**A nanobody against an Alveolata GST C-terminal domain-containing protein, variant by variant**

The target is a GST C-terminal domain-containing protein from Alveolata, possibly one domain of a longer chain.

Target sequence: MEIDEVLALSDDLARAWSYPLYIGMKPGNLGHAFASDEDKTAKTKEMREKFLAEEMPKFMGFYTKALEKSGGPFFCGQKVTIADLQILPQLRYYSRGVADFVPANTLEPFPVVTAWIARMLEVPQIKAWYASKQ

Starting nanobody, the first baseline: EVQLVESGGGLVQAGGFLRLSCELRGSIFSLYAMAWFRQAPGKEREFVAGMGLGTDYGEFVKGRFTISRDNAKSTVYLQMSSLKPEDTAIYFCARGFLGIEEYIEEFFSYWGRGTQVTVSS

Computed backbone of the complex, before any changes:
């Protein structure tokens, strides 16, 4: 798969996440007004759990196929490209436990993707970047 | 086509002000983090300010620079005050993942062409 095609998949995932992300944070921008914080939390939970059940497996399926067809350990072959560098922080976000109703183990069902994350974190320059910032 | 268009650079005396603008075209602006980086001659590009789910600033600009966004105009701003000659650089706008944890330049795939800021003593 070409670099631009992999980047477009990443952008499509960002688009799919937007409503689940913002419904609880900025509901007015989406045309929602909630009667209570409880109703807002319930809707946020509903939308984020639906995303995890329906959209997340679909996009992890696309990423799995891209990695399996790449001819190497990375999205576009044997070397790290801008596609890998864009997707790495995107997927780590879902693994950090920082979004309500998105468990830190959300990506565990997707072993090709989690193996790729592990490979990326062992690339010396990337490992050094994360070590220097923690 | 994703495009980032910086403007607002120029020549200013030390202690002065500038406001940089960056318009994001070809994307839904609210889905992404926006960041400013700068590169002085002979130096590596360094992080200046970022706005995603929250805001962050580089060490050397805290308290002097402010990042903001106008979603209606798909535009991010860098308000620069108390400018020093050391702030002289090309300032680049970049688009990254909204939930990005660290503003490391390698994690940004889309960049503007940059706008020159020159601060004279």
């Amino acid at each position: 798969m070409e670099i631009d095609e992999v980047l477009a998949l990443s952008d499509d995932l960002a688009r799919a996440w937007s409503y689940p992300l913002y419904i609880g944070m900025k509901p007015g921008n989406l045309g929602h007004a909630f009667a209570s914080d409880e109703d807002k939390t319930a809707k946020t939970k509903e939308m984020r759990e639906k995303f995890l059940a329906e959209e997340m497996p679909k996009f992890m399926g696309f990423y799995t196929k891209a990695l399996e067809k790449s001819g190497g350990p990375f999205f576009c072959g044997q070397k790290v490209t801008i596609a890998d560098l864009q997707i790495l922080p995107q997927l780590r976000y879902y693994s950090r436990g920082v979004a309500d109703f998105v468990p830190a183990n959300t990506l565990e069902p997707f072993p090709v993707v989690t193996a790729w994350i592990a490979r990326m974190l062992e690339v010396p320059q990337i490992k050094a970047w994360y070590a220097s910032k923690q | 086509e994703v495009q980032l268009v910086e403007s607002g650079g120029g020549l200013v005396q030390a202690g002065g002000f500038l406001r940089l603008s960056c318009e994001l075209r070809g994307s839904i602006f609210s889905l992404y983090a926006m960041a400013w980086f700068r590169q002085a001659p002979g130096k590596e590009r360094e992080f200046v300010a970022g706005m995603g789910l929250g805001t962050d600033y580089g060490e050397f600009v805290k308290g002097r620079f402010t990042i903001s966004r106008d979603n209606a105009k798909s535009t991010v701003y860098l308000q620069m005050s108390s400018l020093k000659p050391e702030d002289t650089a090309i300032y680049f706008c970049a688009r990254g993942f909204l939930g990005i944890e660290e503003y490391i330049e390698e994690f940004f795939s889309y960049w503007g062409r940059g706008t020159q800021v020159t601060v004279s003593s």

The structures and the binding effects described here all come from computation; none was measured in the laboratory. Residues are numbered sequentially along each chain, not by an antibody scheme.

1. The first variant changed two binder residues, Leu31 in CDR1 to Phe and Glu102 in CDR3 to Pro: L31F/E102P. It was expected to be a stronger binder than the starting design, so it became the new baseline. In the model, Leu31 had packed against the target's Arg15 and Ser18, and Phe31 kept both and added Tyr22. Glu102 had touched only the target's Lys133, while Pro102 rested against Tyr130 as well. Elsewhere, a hydrogen bond to the target's Asp11 passed from the binder's Tyr32 to its Tyr110. The larger aromatic ring at 31 probably covered more of the surface, but the two changes came together and neither can claim the gain.

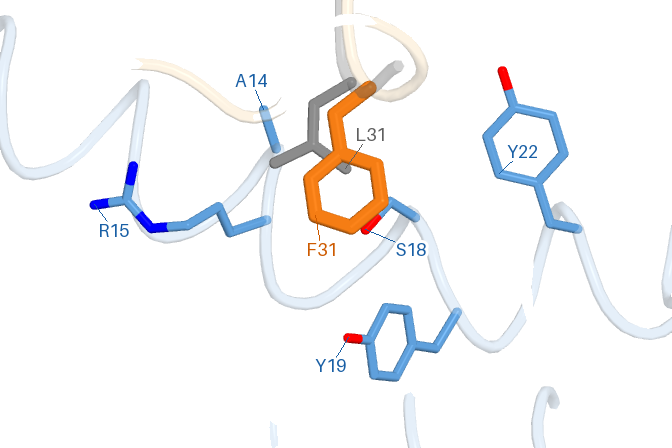
Close-up of L31F, with the old side chain in gray, the new one in orange and the target's Ala14, Arg15, Ser18, Tyr19 and Tyr22 in blue. Each close-up shows one of several predicted models, with close polar atoms joined by dashes; a bond that most other predictions lack is treated as absent in the text.

2. Next came two changes in CDR3, Leu98 to Tyr and Phe107 to Glu: L98Y/F107E. This variant was expected to be a far weaker binder, and the baseline stayed. In the baseline, Leu98 sat against the target's Leu21 and Tyr22, and Phe107 lay among Leu85, Pro89, Trp129 and Tyr130. The variant's modelled pose was too uncertain to say what replaced those contacts. A likely reason is that a charged Glu suits such a greasy, aromatic patch poorly, though the pair does not show how much Tyr98 contributed.

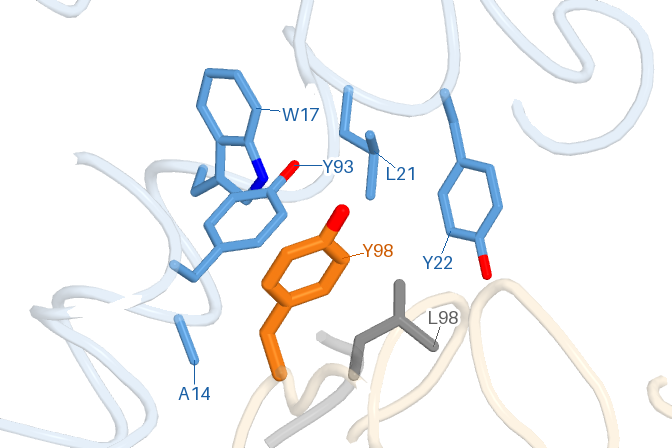
Close-up of L98Y, with the variant laid onto the earlier design's pose, near the target's Ala14, Trp17, Leu21, Tyr22 and Tyr93.

3. The third variant also paired two CDR3 changes, Pro102 to Val and Phe107 to Trp: P102V/F107W. Again the prediction was for a far weaker binder, so the baseline was kept. Pro102 had rested on the target's Tyr130 and Lys133, and Phe107 on Leu85, Pro89, Trp129 and Tyr130. No trustworthy pose emerged for the variant, so its new contacts cannot be described. Trp is aromatic like Phe but bulkier, and it may have been too large for the space at 107. Pro102 was lost at the same time, however, so the blame cannot be divided.

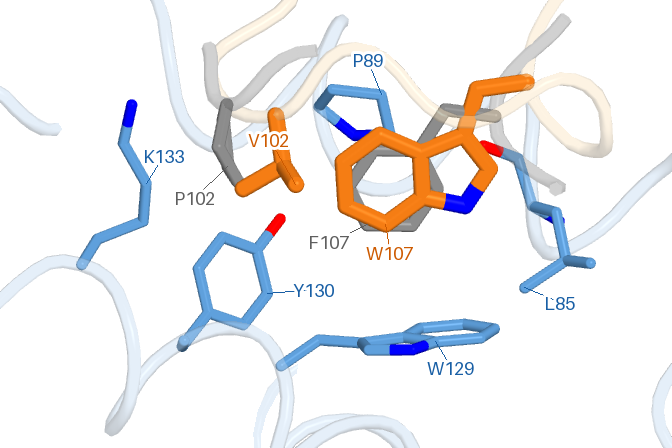
Close-up of P102V/F107W, with the target's Leu85, Pro89, Trp129, Tyr130 and Lys133.

4. Here a single change was tried at the same CDR3 position, Phe107 to Leu: F107L. On its own, it was expected to make a far weaker binder, and the baseline did not move. Leu107 still packed against the target's Leu85, Pro89 and Tyr130, but it no longer reached Trp129. Some contacts appeared elsewhere, including one from the binder's Ile104 to Tyr130, yet they did not make up for the change in the prediction. Leu is greasy but smaller than Phe and has no aromatic ring, so it probably filled this aromatic patch less well.

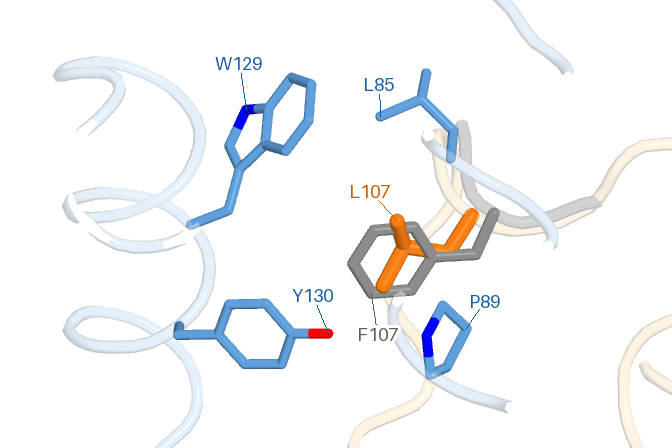
Close-up of F107L, with the target's Leu85, Pro89, Trp129 and Tyr130.

5. Another CDR3 pair followed, Arg95 to Gly and Phe107 to Val: R95G/F107V. The variant was expected to be a far weaker binder, leaving the baseline in place. Before the change, Arg95 formed a salt bridge with the target's Asp11, and Phe107 held its usual greasy and aromatic neighbors. Afterward the binder sat in a different pose, and neither Gly95 nor Val107 kept a steady contact with the target. Gly has no charge to offer Asp11, and Val is much smaller than Phe, so both losses plausibly mattered. Their shares cannot be separated.

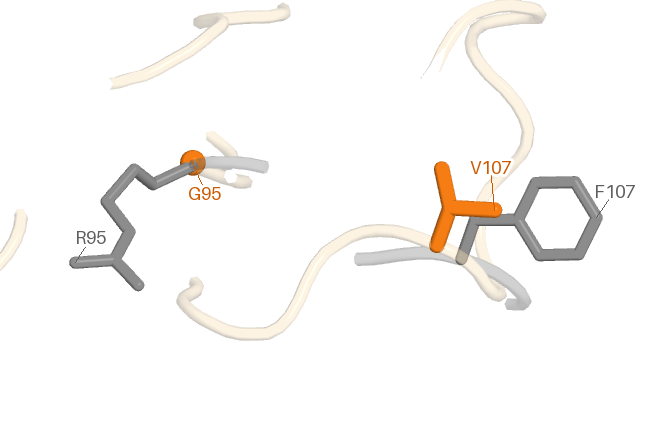
Close-up of R95G/F107V, with the old binder laid onto the new pose and no target residue close enough to be drawn.

6. The sixth variant changed Phe97 to Trp and Ile104 to Val, both in CDR3: F97W/I104V. Its predicted binding was far weaker, and the baseline carried on. Phe97 had packed against the target's Gln90 and Tyr93. Trp97 gave up Tyr93, turned toward Ser10, Ala14 and Gln86 while keeping Gln90, and its side chain hydrogen-bonded to the backbone of Gln86. Val104 still rested on Trp129, as Ile104 had. The salt bridge between the binder's Glu101 and the target's Arg96 disappeared. The bulkier Trp may have disturbed its surroundings, although I104V could also have played a part.

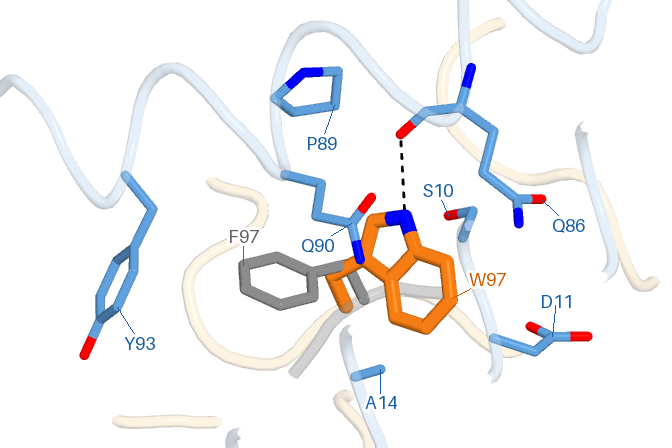
Close-up of F97W, with the target's Ser10, Asp11, Ala14, Gln86, Pro89, Gln90 and Tyr93.

7. A single CDR3 residue was changed this time, Ser109 to Gln: S109Q. The result was expected to be a far weaker binder, so the baseline remained. Ser109 is small and polar, and in the baseline it formed a hydrogen bond with the target's Gln86. With Gln109, the model gave no pose firm enough to read contacts from. Gln is also polar, so polarity alone was evidently not enough. Its greater length probably did not fit where Ser had.

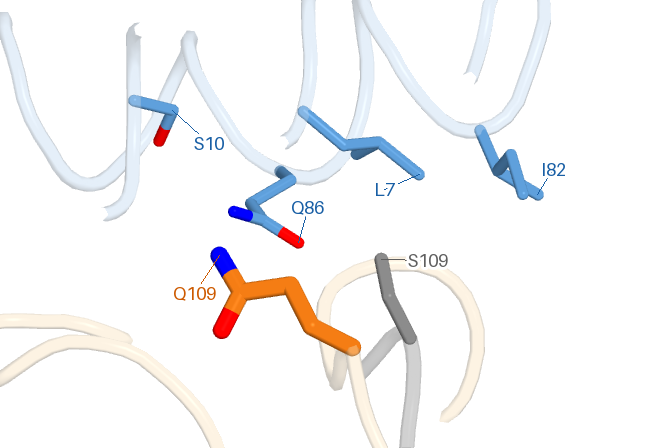
Close-up of S109Q, with the variant laid onto the earlier design's pose, near the target's Leu7, Ser10, Ile82 and Gln86.

8. The same position was then given a smaller step, Ser109 to Thr: S109T. This, too, was expected to be a weaker binder, though not by the wide margin seen with Gln, and the baseline held. Thr109 kept the hydrogen bond to the target's Gln86 and also packed against Leu7. Meanwhile, the binder's Glu101 lost its salt bridge with Arg96 and held that residue only through a backbone hydrogen bond. Thr is just slightly larger than Ser, so even a little extra bulk may have been unwelcome here.

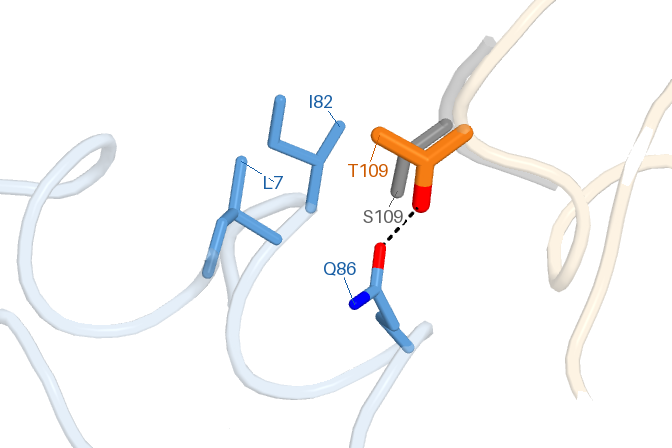
Close-up of S109T, with the target's Leu7, Ile82 and Gln86.

9. One CDR3 residue was swapped for its isomer, Leu98 to Ile: L98I. The variant was expected to be a stronger binder and became the new baseline. Leu98 had packed on the target's Leu21 and Tyr22, whereas Ile98 kept only Leu21. The binder's Ser30 also lost its contact with Tyr22, and Leu53 in CDR2 lost Met25. The contacts therefore do not explain the gain. What can be said is that Ile is as greasy as Leu, so the residue still suited its greasy neighbor, and that this change earned its improvement alone.

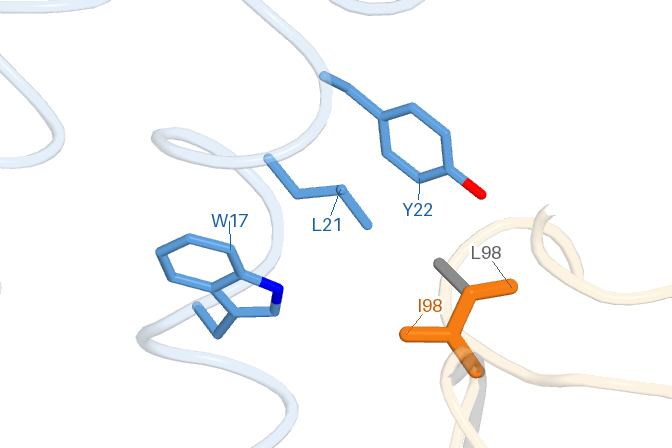
Close-up of L98I, with the target's Trp17, Leu21 and Tyr22.

10. Two aromatic residues of CDR3 were altered next, Phe97 to Tyr and Tyr110 to Phe: F97Y/Y110F. The prediction was a far weaker binder, and the baseline was retained. Tyr97 formed new hydrogen bonds with the target's Ser10, Asp11 and Gln86, but it lost Tyr93, and the whole pose shifted. Phe110, lacking a hydroxyl, could not keep the hydrogen bond Tyr110 had made to Asp11. The salt bridge from the binder's Glu101 to Arg96 went as well. The added polar contacts seemingly did not pay for what was given up, though the two changes cannot be judged apart.

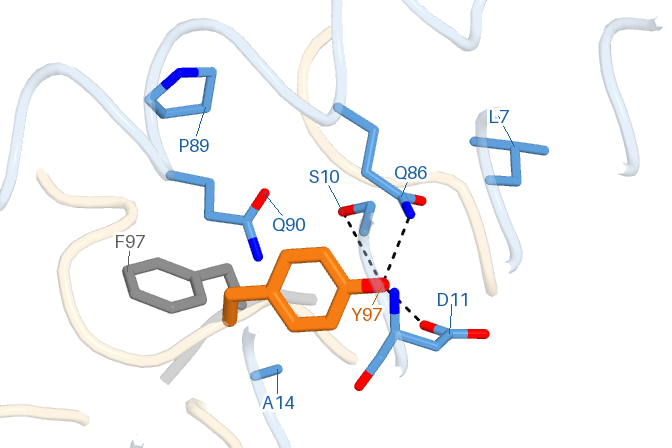
Close-up of F97Y, with the target's Leu7, Ser10, Asp11, Ala14, Gln86, Pro89 and Gln90.

11. Attention returned to CDR1 with a single change, Phe31 to Ile: F31I. It was expected to be a weaker binder, and the baseline stood. Ile31 itself looked well placed, packing against the target's Ala14, Arg15, Ser18 and Tyr22, where Phe31 had met only Arg15 and Ser18. The losses were elsewhere: the binder's Leu53 let go of Leu21, and its Phe97 moved off Tyr93 toward Ser10 and Gln86. Those shifts may account for the result, since the contacts at position 31 do not.

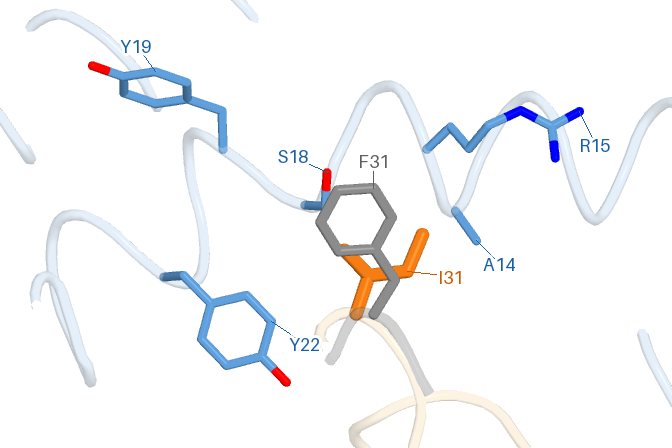
Close-up of F31I, with the target's Ala14, Arg15, Ser18, Tyr19 and Tyr22.

12. The next variant combined Phe97 to Trp with Ser109 to His, both in CDR3: F97W/S109H. Far weaker binding was predicted, and the baseline was unchanged. Trp97 kept the target's Gln90 and Tyr93 and added Ala14, Trp17 and Tyr94. His109 packed against Leu7 and Ile82 but lost the hydrogen bond that Ser109 had made to Gln86. More packing, then, did not mean better predicted binding. Both new side chains are bulkier than the old ones, which may be the trouble, but the pair does not tell us which mattered more.

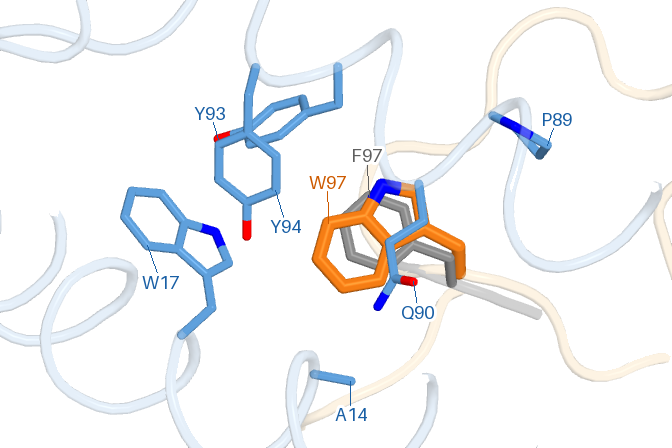
Close-up of F97W, with the target's Ala14, Trp17, Pro89, Gln90, Tyr93 and Tyr94.

13. Two CDR3 phenylalanines were replaced together, Phe97 by Ile and Phe107 by Met: F97I/F107M. The variant was expected to be a far weaker binder, so the baseline continued. Phe97 had packed on the target's Gln90 and Tyr93, and Phe107 on Leu85, Pro89, Trp129 and Tyr130. The model could not settle on a dependable pose for the new side chains. Ile and Met are greasy but not aromatic, so losing two rings from a surface rich in aromatic residues is a reasonable suspect.

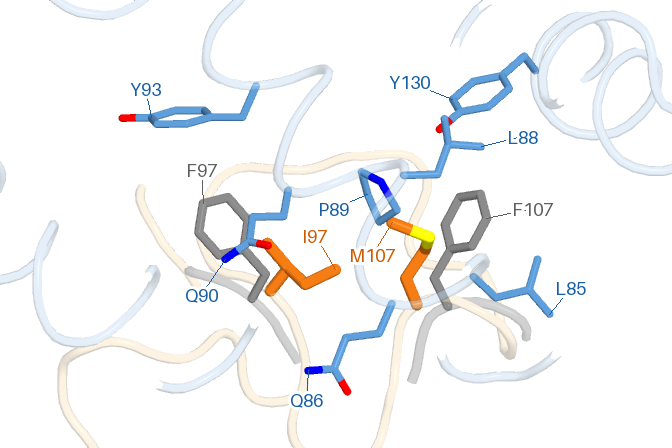
Close-up of F97I/F107M, with the variant laid onto the earlier design's pose, near the target's Leu85, Gln86, Leu88, Pro89, Gln90, Tyr93 and Tyr130.

14. This variant changed Pro102 to Asp and Phe107 to Leu, again in CDR3: P102D/F107L. It was expected to be a far weaker binder, and the baseline was kept. Asp102 made only slight contact with the target's Arg96, Tyr130 and Lys133, even though its negative charge might have been expected to suit the two basic residues. Leu107 held on to Pro89 alone. The smaller, non-aromatic Leu probably did harm, as F107L had already been predicted to be far weaker by itself. What Asp102 added to that is unclear.

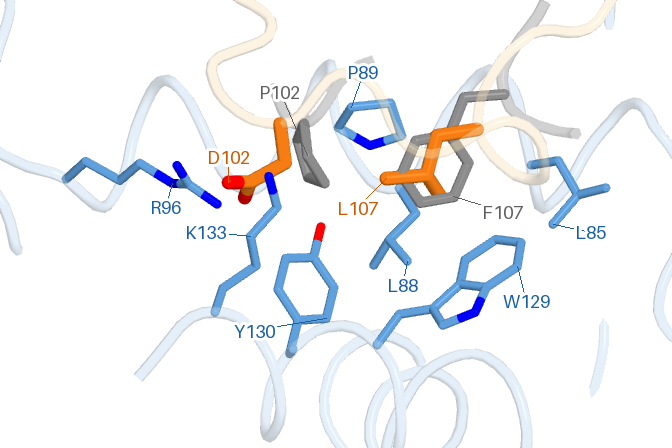
Close-up of P102D/F107L, with the target's Leu85, Leu88, Pro89, Arg96, Trp129, Tyr130 and Lys133.

15. The fifteenth variant changed Phe31 in CDR1 to Ile and Glu105 in CDR3 to Pro: F31I/E105P. It was expected to be a stronger binder and replaced the baseline. Ile31 packed against the target's Arg15 and Ser18, just as Phe31 had. The binder's Ile28 now reached Arg15, its Tyr32 hydrogen-bonded to Asp11, and its Leu53 touched Met25. Position 105 made no steady contact with the target before or after. Since F31I alone had been predicted weaker against this same baseline, E105P seems to have made the difference in this pairing, but the contacts do not show how.

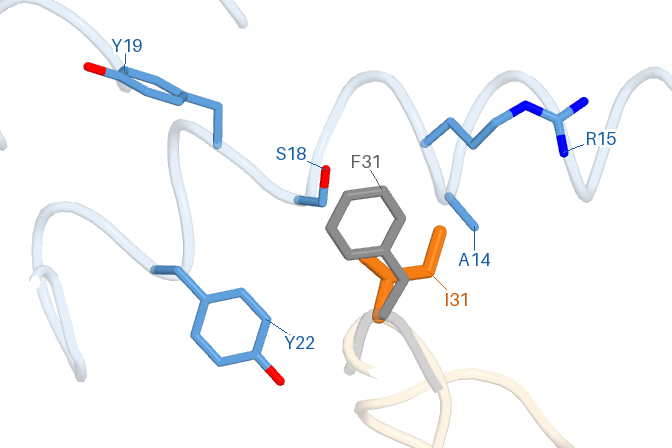
Close-up of F31I, with the target's Ala14, Arg15, Ser18, Tyr19 and Tyr22.

That fifteenth variant was the best design overall. Relative to the start it carried L31I/L98I/E102P/E105P, and it was expected to be a far stronger binder.

Final nanobody: EVQLVESGGGLVQAGGFLRLSCELRGSIFSIYAMAWFRQAPGKEREFVAGMGLGTDYGEFVKGRFTISRDNAKSTVYLQMSSLKPEDTAIYFCARGFIGIEPYIPEFFSYWGRGTQVTVSS

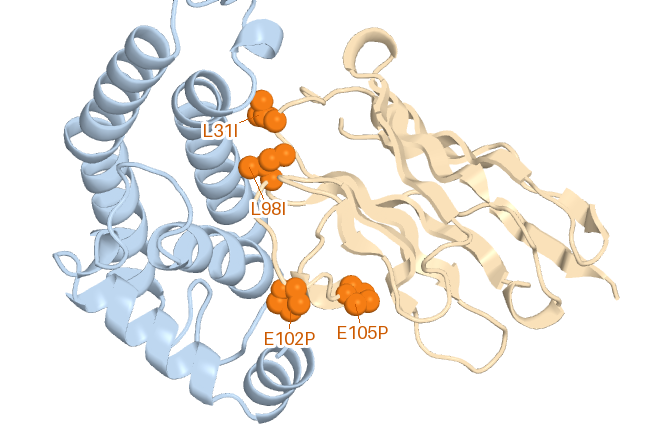
The whole final complex, with the target in pale blue, the binder in pale orange and the side chains that differ from the start as orange spheres.

So what does this target want from a binder? The predictions favor a CDR3 that puts Phe107 among Leu85, Pro89, Trp129 and Tyr130. Every replacement tried there was predicted far weaker, although only Leu was tested alone. Position 109 wants a small, polar Ser beside Gln86: Thr was predicted weaker and Gln far weaker. Phe also looks best at 97, against Gln90 and Tyr93, but its replacements always came with a second change.

Position 98 favors a greasy side chain near Leu21, with Ile preferred to Leu. Position 31 also accepts greasy residues beside Arg15 and Ser18, but whether Ile helped depended on its partner. Pro102 and Pro105 belong to the best design, though neither was tested alone. Charge is worth keeping where it has a partner, as with Arg95 facing Asp11 and Glu101 facing Arg96, and so is the Tyr110 hydroxyl near Asp11. The support for these three is weaker, because none was isolated.

The predictions advise against shrinking or charging position 107, adding bulk at 109, or trading the Phe at 97 for extra contacts. New contacts alone were a poor guide to which variants were expected to bind better.